# Mutations in a minibinder against an actinomycete MerR regulator

Target, a DNA-binding MerR transcriptional regulator from Actinomycetes: MTDRHERTITIGELAARTGLSVRAVRYYEQHGLLPAVRTSAGHRRFDPEAAETVRRIRLFLDAGLPLAIVARVLPCFEGGDRLASCVADYLDEHMDSLARRMEELDEQRGTLQRLQELVVA

Starting binder, 67 residues: GSLGFEDDDEFDDFWREMLRVASFRFVGDRAALRAARDIYERARDAYERRDPAVDDLVDEFFDRFLN

Modelled complex:
Amino acid sequence: MTDRHERTITIGELAARTGLSVRAVRYYEQHGLLPAVRTSAGHRRFDPEAAETVRRIRLFLDAGLPLAIVARVLPCFEGGDRLASCVADYLDEHMDSLARRMEELDEQRGTLQRLQELVVA
Amino acid sequence: GSLGFEDDDEFDDFWREMLRVASFRFVGDRAALRAARDIYERARDAYERRDPAVDDLVDEFFDRFLN
Repeated sequence: MTDRHERTITIGELAARTGLSVRAVRYYEQHGLLPAVRTSAGHRRFDPEAAETVRRIRLFLDAGLPLAIVARVLPCFEGGDRLASCVADYLDEHMDSLARRMEELDEQRGTLQRLQELVVA
Repeated sequence: GSLGFEDDDEFDDFWREMLRVASFRFVGDRAALRAARDIYERARDAYERRDPAVDDLVDEFFDRFLN
């Protein structure tokens, strides 16, 4: 008998530990970001380390990566906070995209500054 | 039930997270952020009416702004 429920947590427990709604945890699981097993009764069970996986997902999402890319780069974690080189091109491409958007925002700020100068005689 | 949210707090927590993620992904893209907020507002209105369209709006949001 190797079915050890005491070593897994429910979707509700994972949501509580991560500050996510149950609905968000379910969506991440359905998109392949969070592996789950089913009990004989059909209930989702997660490895307790899934909370760390959620933290990693949110780290990439906070950087602005789409879920499709996050799904491809999550396997590049090699334990702890180390990332294998397989992620490097994705991060480089995203950094270039961020740099272009920063330039666009700076142009908007510059235009607003010029408008402010017109108001202040 | 059928709307997939246990209570109003879960609905609010879900959408707060979704809009936060979209804001990081689409920083500086005012049209995309306005569209994301519009879907949330439509989902909130549907949720208040217990309209199952909420599920379709969640799927639309994921497809357009998260995936």

The site on the target ran from L20 to Y28 and from R58 to L67, combining arginines, an aspartate and hydrophobic side chains. The starting binder's opening loop lay against target R23, helix 1 stretched from target V22 to target P66, and helix 3 and the tail met target R23, Y27, H31 and L67.

All structures and binding outcomes here were computed, not measured. Each trial mutated the reference, meaning the best design up to that point, and was compared with it. Mutations always refer to the binder.

## Trial 1: E10D/F62L

Provided E10D and F62L were both present, the binder's predicted hold on the target tightened. In helix 1, E10 had hydrogen-bonded to the backbone of target V22 and R23; the shorter D10 kept the V22 bond. In helix 3, F62 had touched target Y27, H31 and L67, whereas L62 reached only Y27. Binder E6 and D13 gained contact with target V22 and S21, while binder L3, V58 and D59 lost contacts. The shorter acid may have drawn helix 1 closer, but neither mutation was isolated. The pair became the reference.

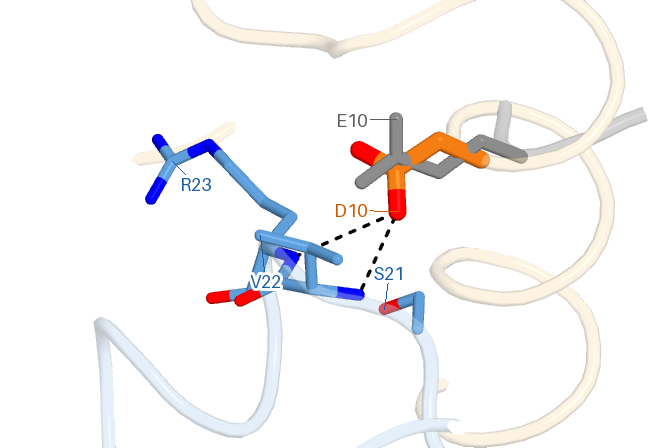
E10D beside target S21, V22 and R23, with the old side chain gray, the new one orange and target residues blue. Here and below, any dashes link polar atoms that lie close in one sampled model; the text counts only contacts that most of the models share.

## Trial 2: F5Y

For the F5Y variant, computed binding was weaker than that of the reference. Both rings lay against target R23 from the opening loop, but binder D13 lost its contact with target S21. The added hydroxyl may have shifted the fit. F5 was kept.

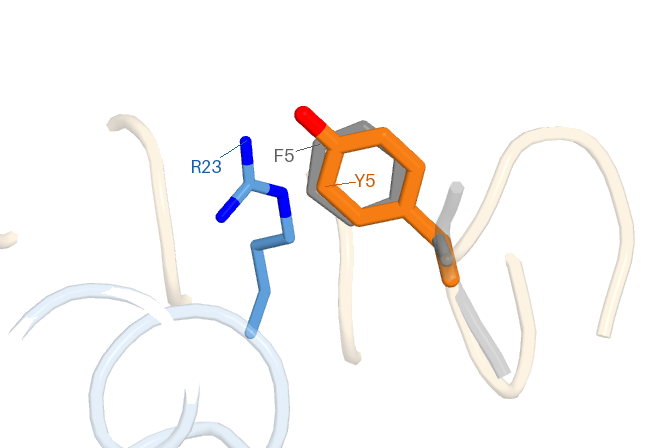
F5Y beside target R23.

## Trial 3: E17R

The modelled interaction of the E17R variant lost a great deal of strength against the reference. E17, in helix 1, had touched target L20 and formed a salt bridge with target R58. With arginine there, no reliable pose emerged, probably because attraction to R58 had become repulsion. E17 stayed.

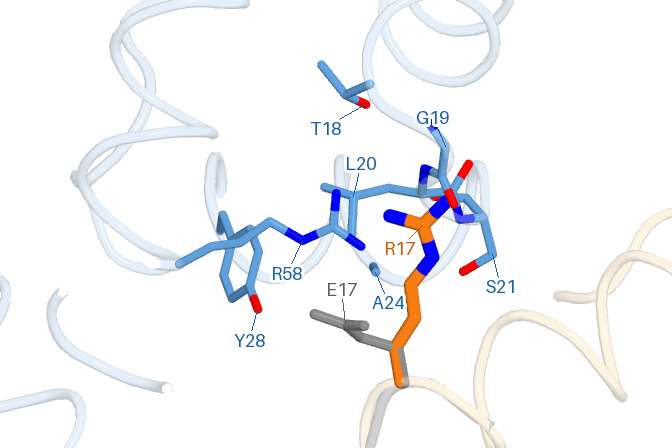
E17R overlaid on the reference pose, near target L20, S21, A24, Y28 and R58.

## Trial 4: R50G

The R50G variant was predicted to engage the target about as strongly as the reference did. Neither arginine nor glycine made lasting contact from this loop position, which likely explained the indifference. The mutation was not carried forward.

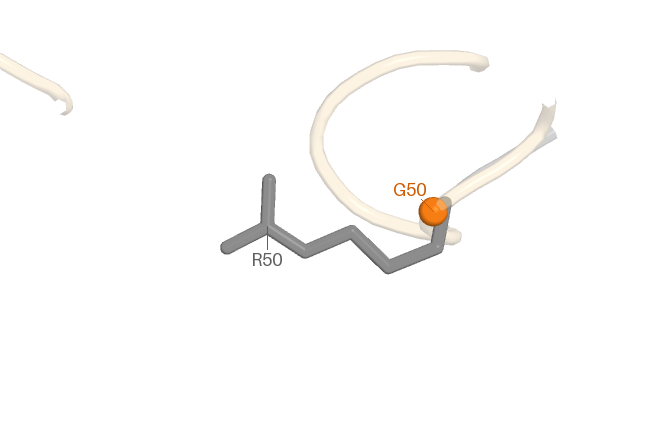
R50G, with no target residue close enough to draw.

## Trial 5: E6L/R25Y

With E6L and R25Y present, the predicted hold loosened sharply. E6, in the opening loop, had rested on target V22, and R25, in helix 1, on target G64 and P66. The variant could not be placed with confidence. Losing either long, charged side chain might have been responsible, and both were retained.

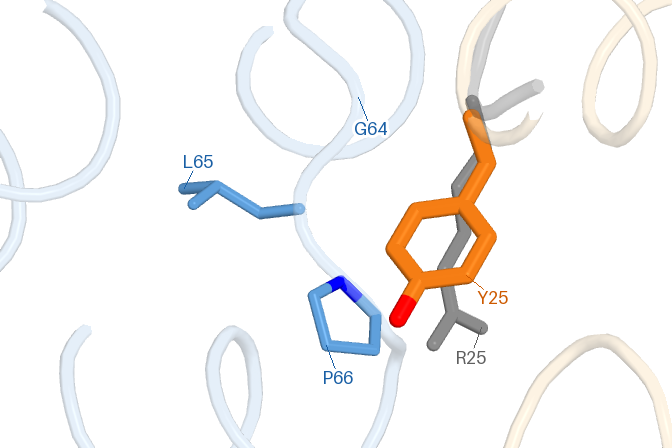
R25Y beside target G64, L65 and P66.

## Trial 6: D29A/L66K

Computed binding of the D29A/L66K variant was far weaker than that of the reference, and its pose was uncertain. Loop residue D29 had only grazed target R101, while L66 in the tail had shared a backbone hydrogen bond with target L67. A charge beside that hydrophobic residue was a plausible cause, though not separable from D29A. Both were discarded.

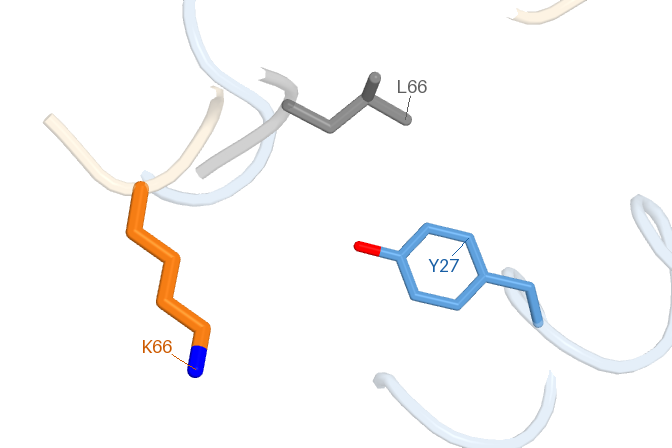
L66K overlaid on the reference pose, near target Y27.

## Trial 7: F26R

The F26R variant's modelled interaction lost strength against the reference. F26, in helix 1, had brushed target R101, and R26 found no steady partner. Neighbouring binder R25 gained a hydrogen bond to the backbone of target L65 but left target P66. A positive charge near R101 may have been unfavorable. F26 remained.

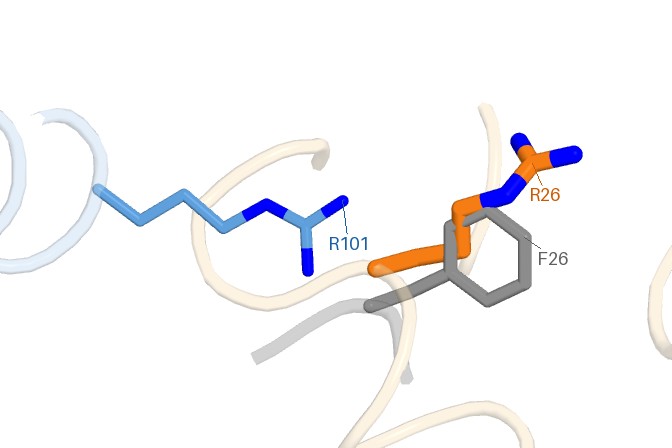
F26R beside target R101.

## Trial 8: L66I

The L66I variant was predicted to engage the target more strongly than the reference did. Isoleucine preserved the backbone hydrogen bond to target L67 and added side-chain packing against target Y27 and L67. Binder D10 also settled against target V22. Branching nearer the backbone may have suited this hydrophobic patch. L66I joined the reference.

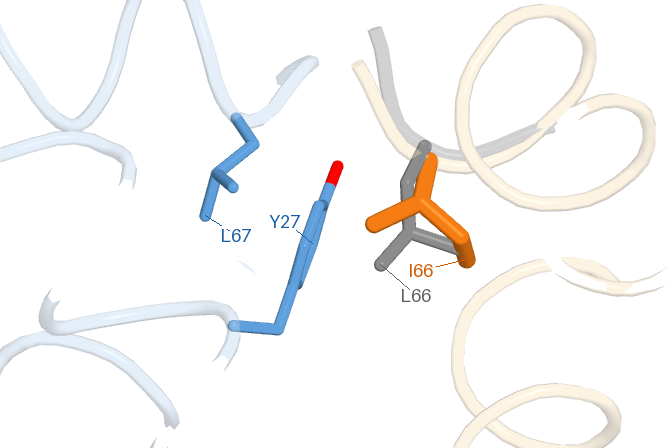
L66I beside target Y27 and L67.

## Trial 9: D9R

With D9R present, the predicted hold stayed about the same. This helix 1 position made no persistent target contact with either side chain, so even a charge reversal seemed to matter little. D9 was left in place.

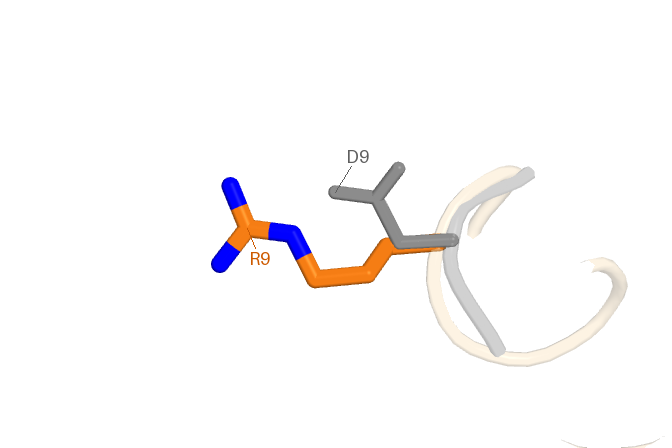
D9R, with no target residue near enough to show.

## Trial 10: D10N

For the D10N variant, computed binding was much weaker than that of the reference. Asparagine kept the hydrogen bond to the backbone of target V22 but no longer packed on that residue, and binder G4 lost its backbone bond to target R26. Binder D55 and V58 gained contacts with target R23, without rescuing the result. The amide is similar in size to the acid, so charge probably mattered: a carboxylate suits the exposed backbone NH groups at the start of a helix, as well as the nearby R23. D10 stayed.

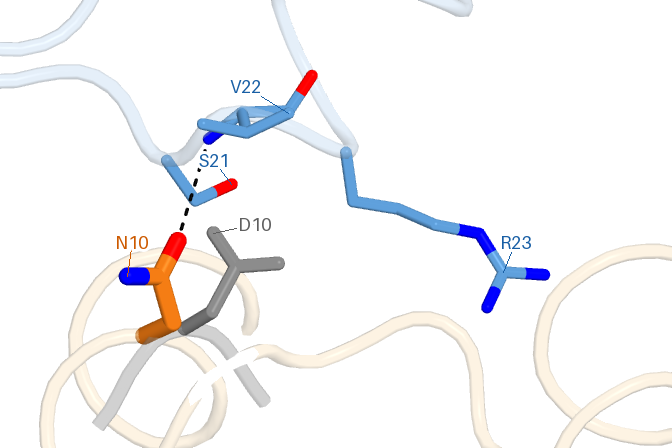
D10N beside target S21, V22 and R23.

## Trial 11: F14I/F26A

The modelled interaction of the F14I/F26A variant fell far below that of the reference, with no dependable pose. In helix 1, F14 had covered target R23 and A24, whereas F26 had scarcely reached target R101. Losing the F14 ring seemed the likelier cause, but the two were not separated. Both phenylalanines were kept.

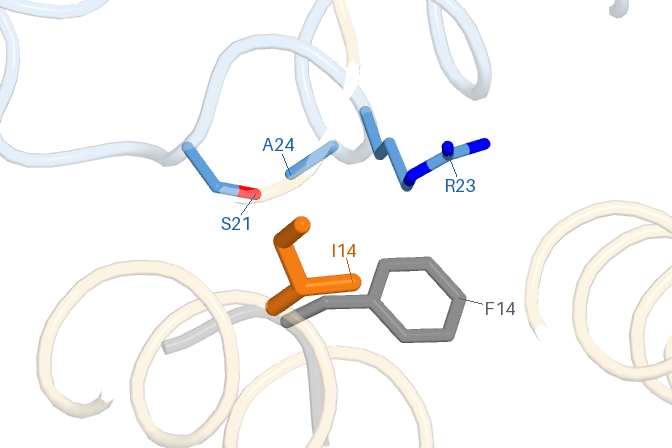
F14I beside target S21, R23 and A24.

## Trial 12: F24K

The F24K variant engaged the target more strongly in the prediction than the reference did. Both side chains packed on target D62 from helix 1, and lysine plausibly suited that acid better, although no salt bridge appeared. Binder R25 left target P66 to pack on target L61 and hydrogen-bond to its backbone, and binder D10 gained target S21. Binder I66 lost its packing on target Y27 and its backbone bond to target L67. F24K joined the reference.

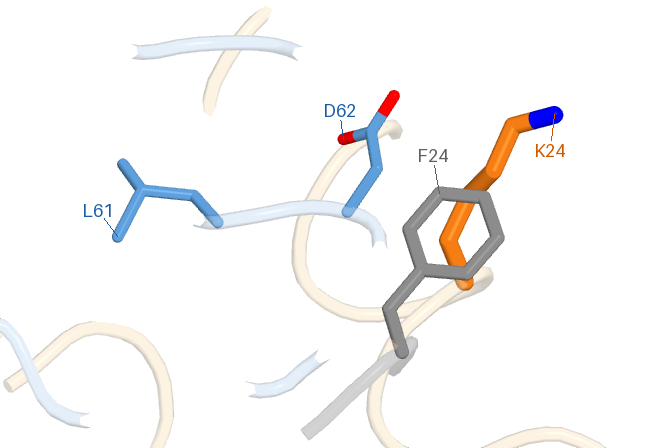
F24K beside target L61 and D62.

## Trial 13: R20Y/R25W

Once R20Y and R25W were present, the predicted hold loosened greatly and no trustworthy pose remained. R20, in helix 1, had formed a salt bridge with target D62 despite lying near the like-charged target R58. R25 had hydrogen-bonded to the backbone of target L61 and L65. Aromatic rings could hardly reproduce these polar contacts, though each mutation's share was unknown. Both arginines stayed.

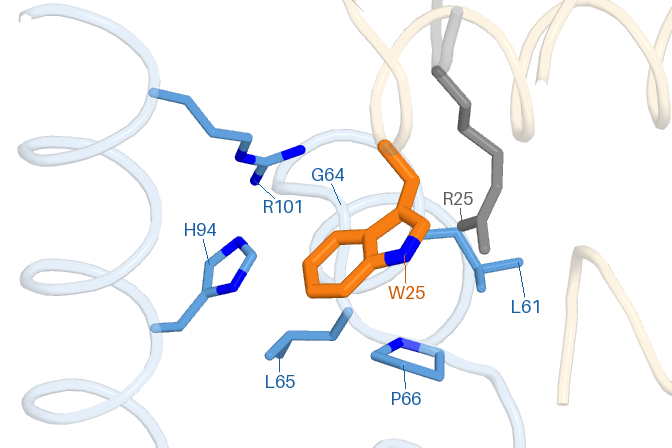
R25W near target L61, G64, L65, P66, H94 and R101.

## Trial 14: R25V

Computed binding of the R25V variant was far weaker than that of the reference. Valine still touched target G64 and made a backbone hydrogen bond to target R101, but lost the packing on target L61 and the bonds to the L61 and L65 backbone. Binder I66 regained target L67, while binder D10 lost target S21. Arginine's reach and hydrogen-bond donors appeared important, consistent with the paired trials containing R25Y and R25W. R25 was retained.

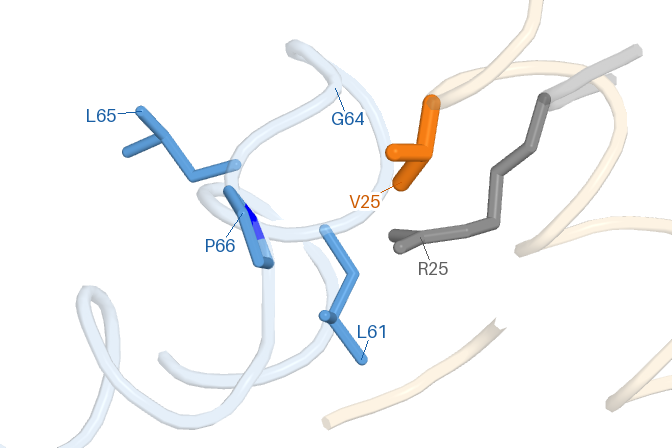
R25V beside target L61, G64, L65 and P66.

## Trial 15: F5W

The F5W variant's modelled interaction lost strength against the reference. Tryptophan still lay on target R23, but binder D10 lost contact with target S21. As with tyrosine, a larger ring may have nudged helix 1 away from that serine. F5 stayed.

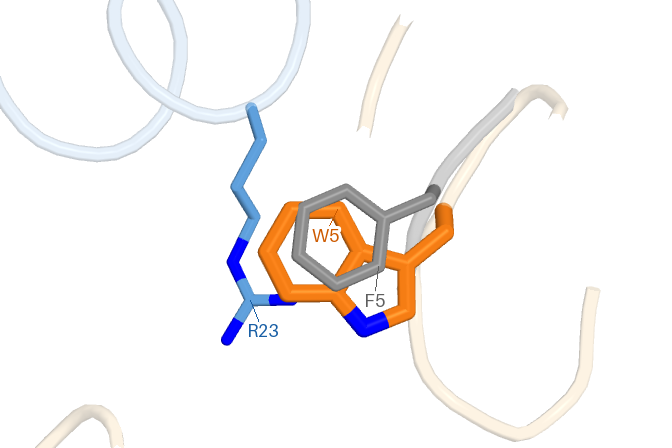
F5W beside target R23.

## Trial 16: F5A/I66D

The F5A/I66D variant was predicted to engage the target far less strongly than the reference did, and its placement was unreliable. Alanine removed the ring from target R23, and aspartate put a charge where I66 had lightly touched target Y27, L61 and L67. Either could have done the damage, and neither was kept.

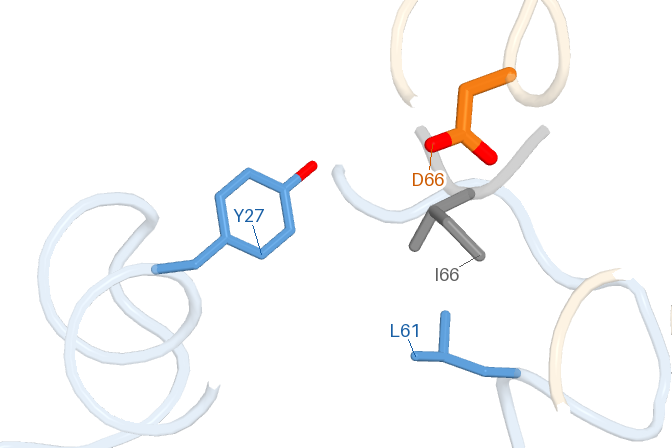
I66D overlaid on the reference pose, near target Y27 and L61.

## Trial 17: I66L

With I66L present, the predicted hold loosened. Leucine restored the backbone hydrogen bond to target L67, where isoleucine had been making only glancing contacts. The contacts did not explain the result, but the preference for isoleucine matched trial 8. I66 remained.

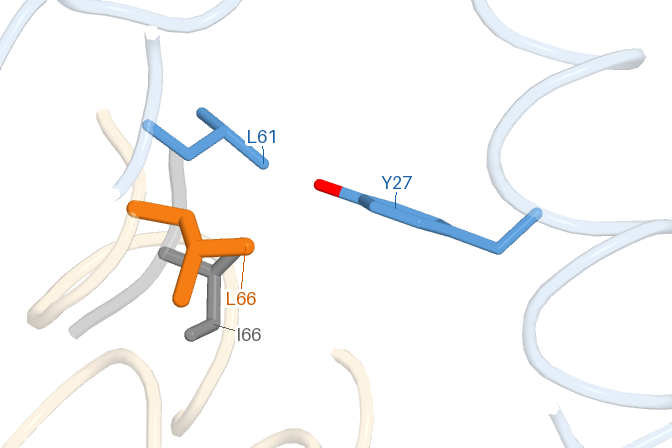
I66L beside target Y27 and L61.

## Trial 18: K24F/L62F

For the K24F/L62F variant, computed binding was weaker than that of the reference. F24 still packed on target D62, and F62 extended from target Y27 to Y28, H31 and L67. Binder L3 and V58 also regained contacts. However, binder R25 gave up target L61 for P66, and binder D13 lost target S21. Undoing F24K could have accounted for the decline, so the effect of L62F remained unresolved. Both reversions were dropped.

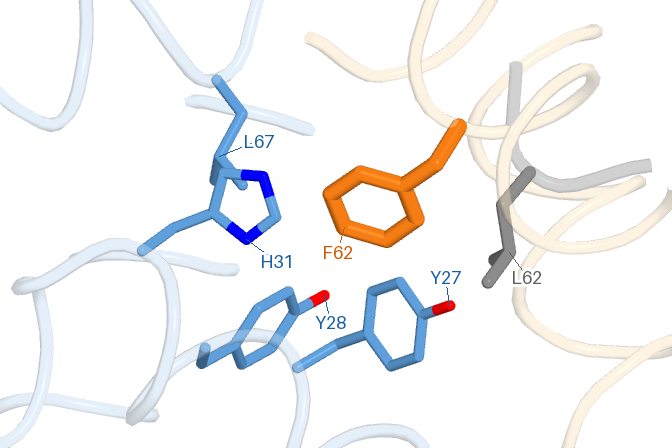
L62F beside target Y27, Y28, H31 and L67.

## Trial 19: E6I/D10F

The modelled interaction of the E6I/D10F variant was much weaker than that of the reference, with no credible pose. E6 had touched target V22, and D10 had packed on target S21 and V22 while bonding to the V22 backbone. Phenylalanine could supply neither that bond nor the charge, which fitted the D10N result, although E6I may have contributed. The reference was unchanged.

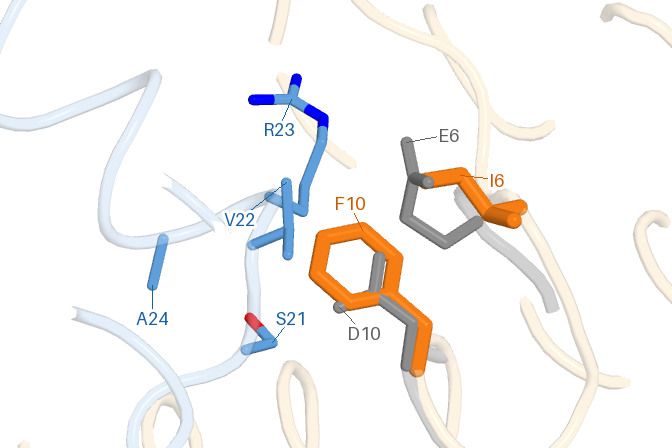
D10F and E6I overlaid on the reference pose, near target S21, V22, R23 and A24.

## The final design

The best design was the one from trial 12, carrying E10D/F24K/F62L/L66I. Its interface was modelled with confidence, and its predicted binding was far stronger than that of the starting binder.

Final sequence: GSLGFEDDDDFDDFWREMLRVASKRFVGDRAALRAARDIYERARDAYERRDPAVDDLVDEFLDRFIN

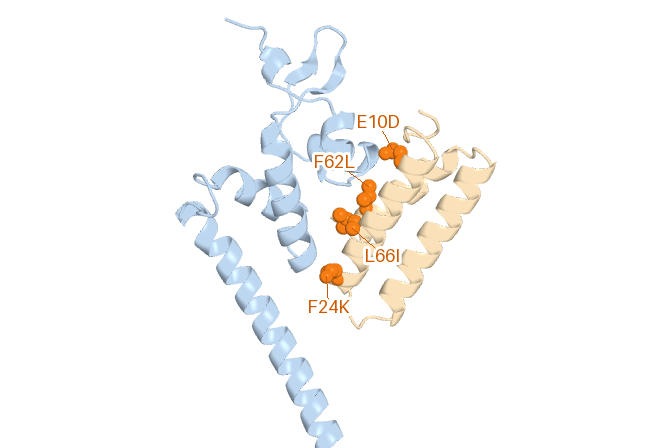
The final complex, with the target pale blue, the binder pale orange and side chains that differ from the start as orange spheres.

## What the predictions favored

Helix 1 carried most of the interface. The predictions favored a short acid at binder position 10 against the backbone of target V22, glutamate at 17 facing target R58, lysine at 24 beside target D62, and arginine at 25 reaching the backbone of target L61 and L65. At binder position 5, phenylalanine suited target R23 better than larger rings did, and in the tail isoleucine outperformed leucine at 66.

Binder E6 on target V22, F14 on target R23 and A24, R20 paired with target D62, and L62 on target Y27 also belonged to the interface, but were changed only in pairs. Binder positions 9 and 50 tolerated the substitutions tried.

The predictions argued against neutralizing binder D10, reversing the charge of E17, shortening R25 or placing arginine at 26, and less certainly against aromatic rings at 25 or a charge at 66. Well-matched polar contacts along helix 1 appeared to matter more than extra hydrophobic bulk.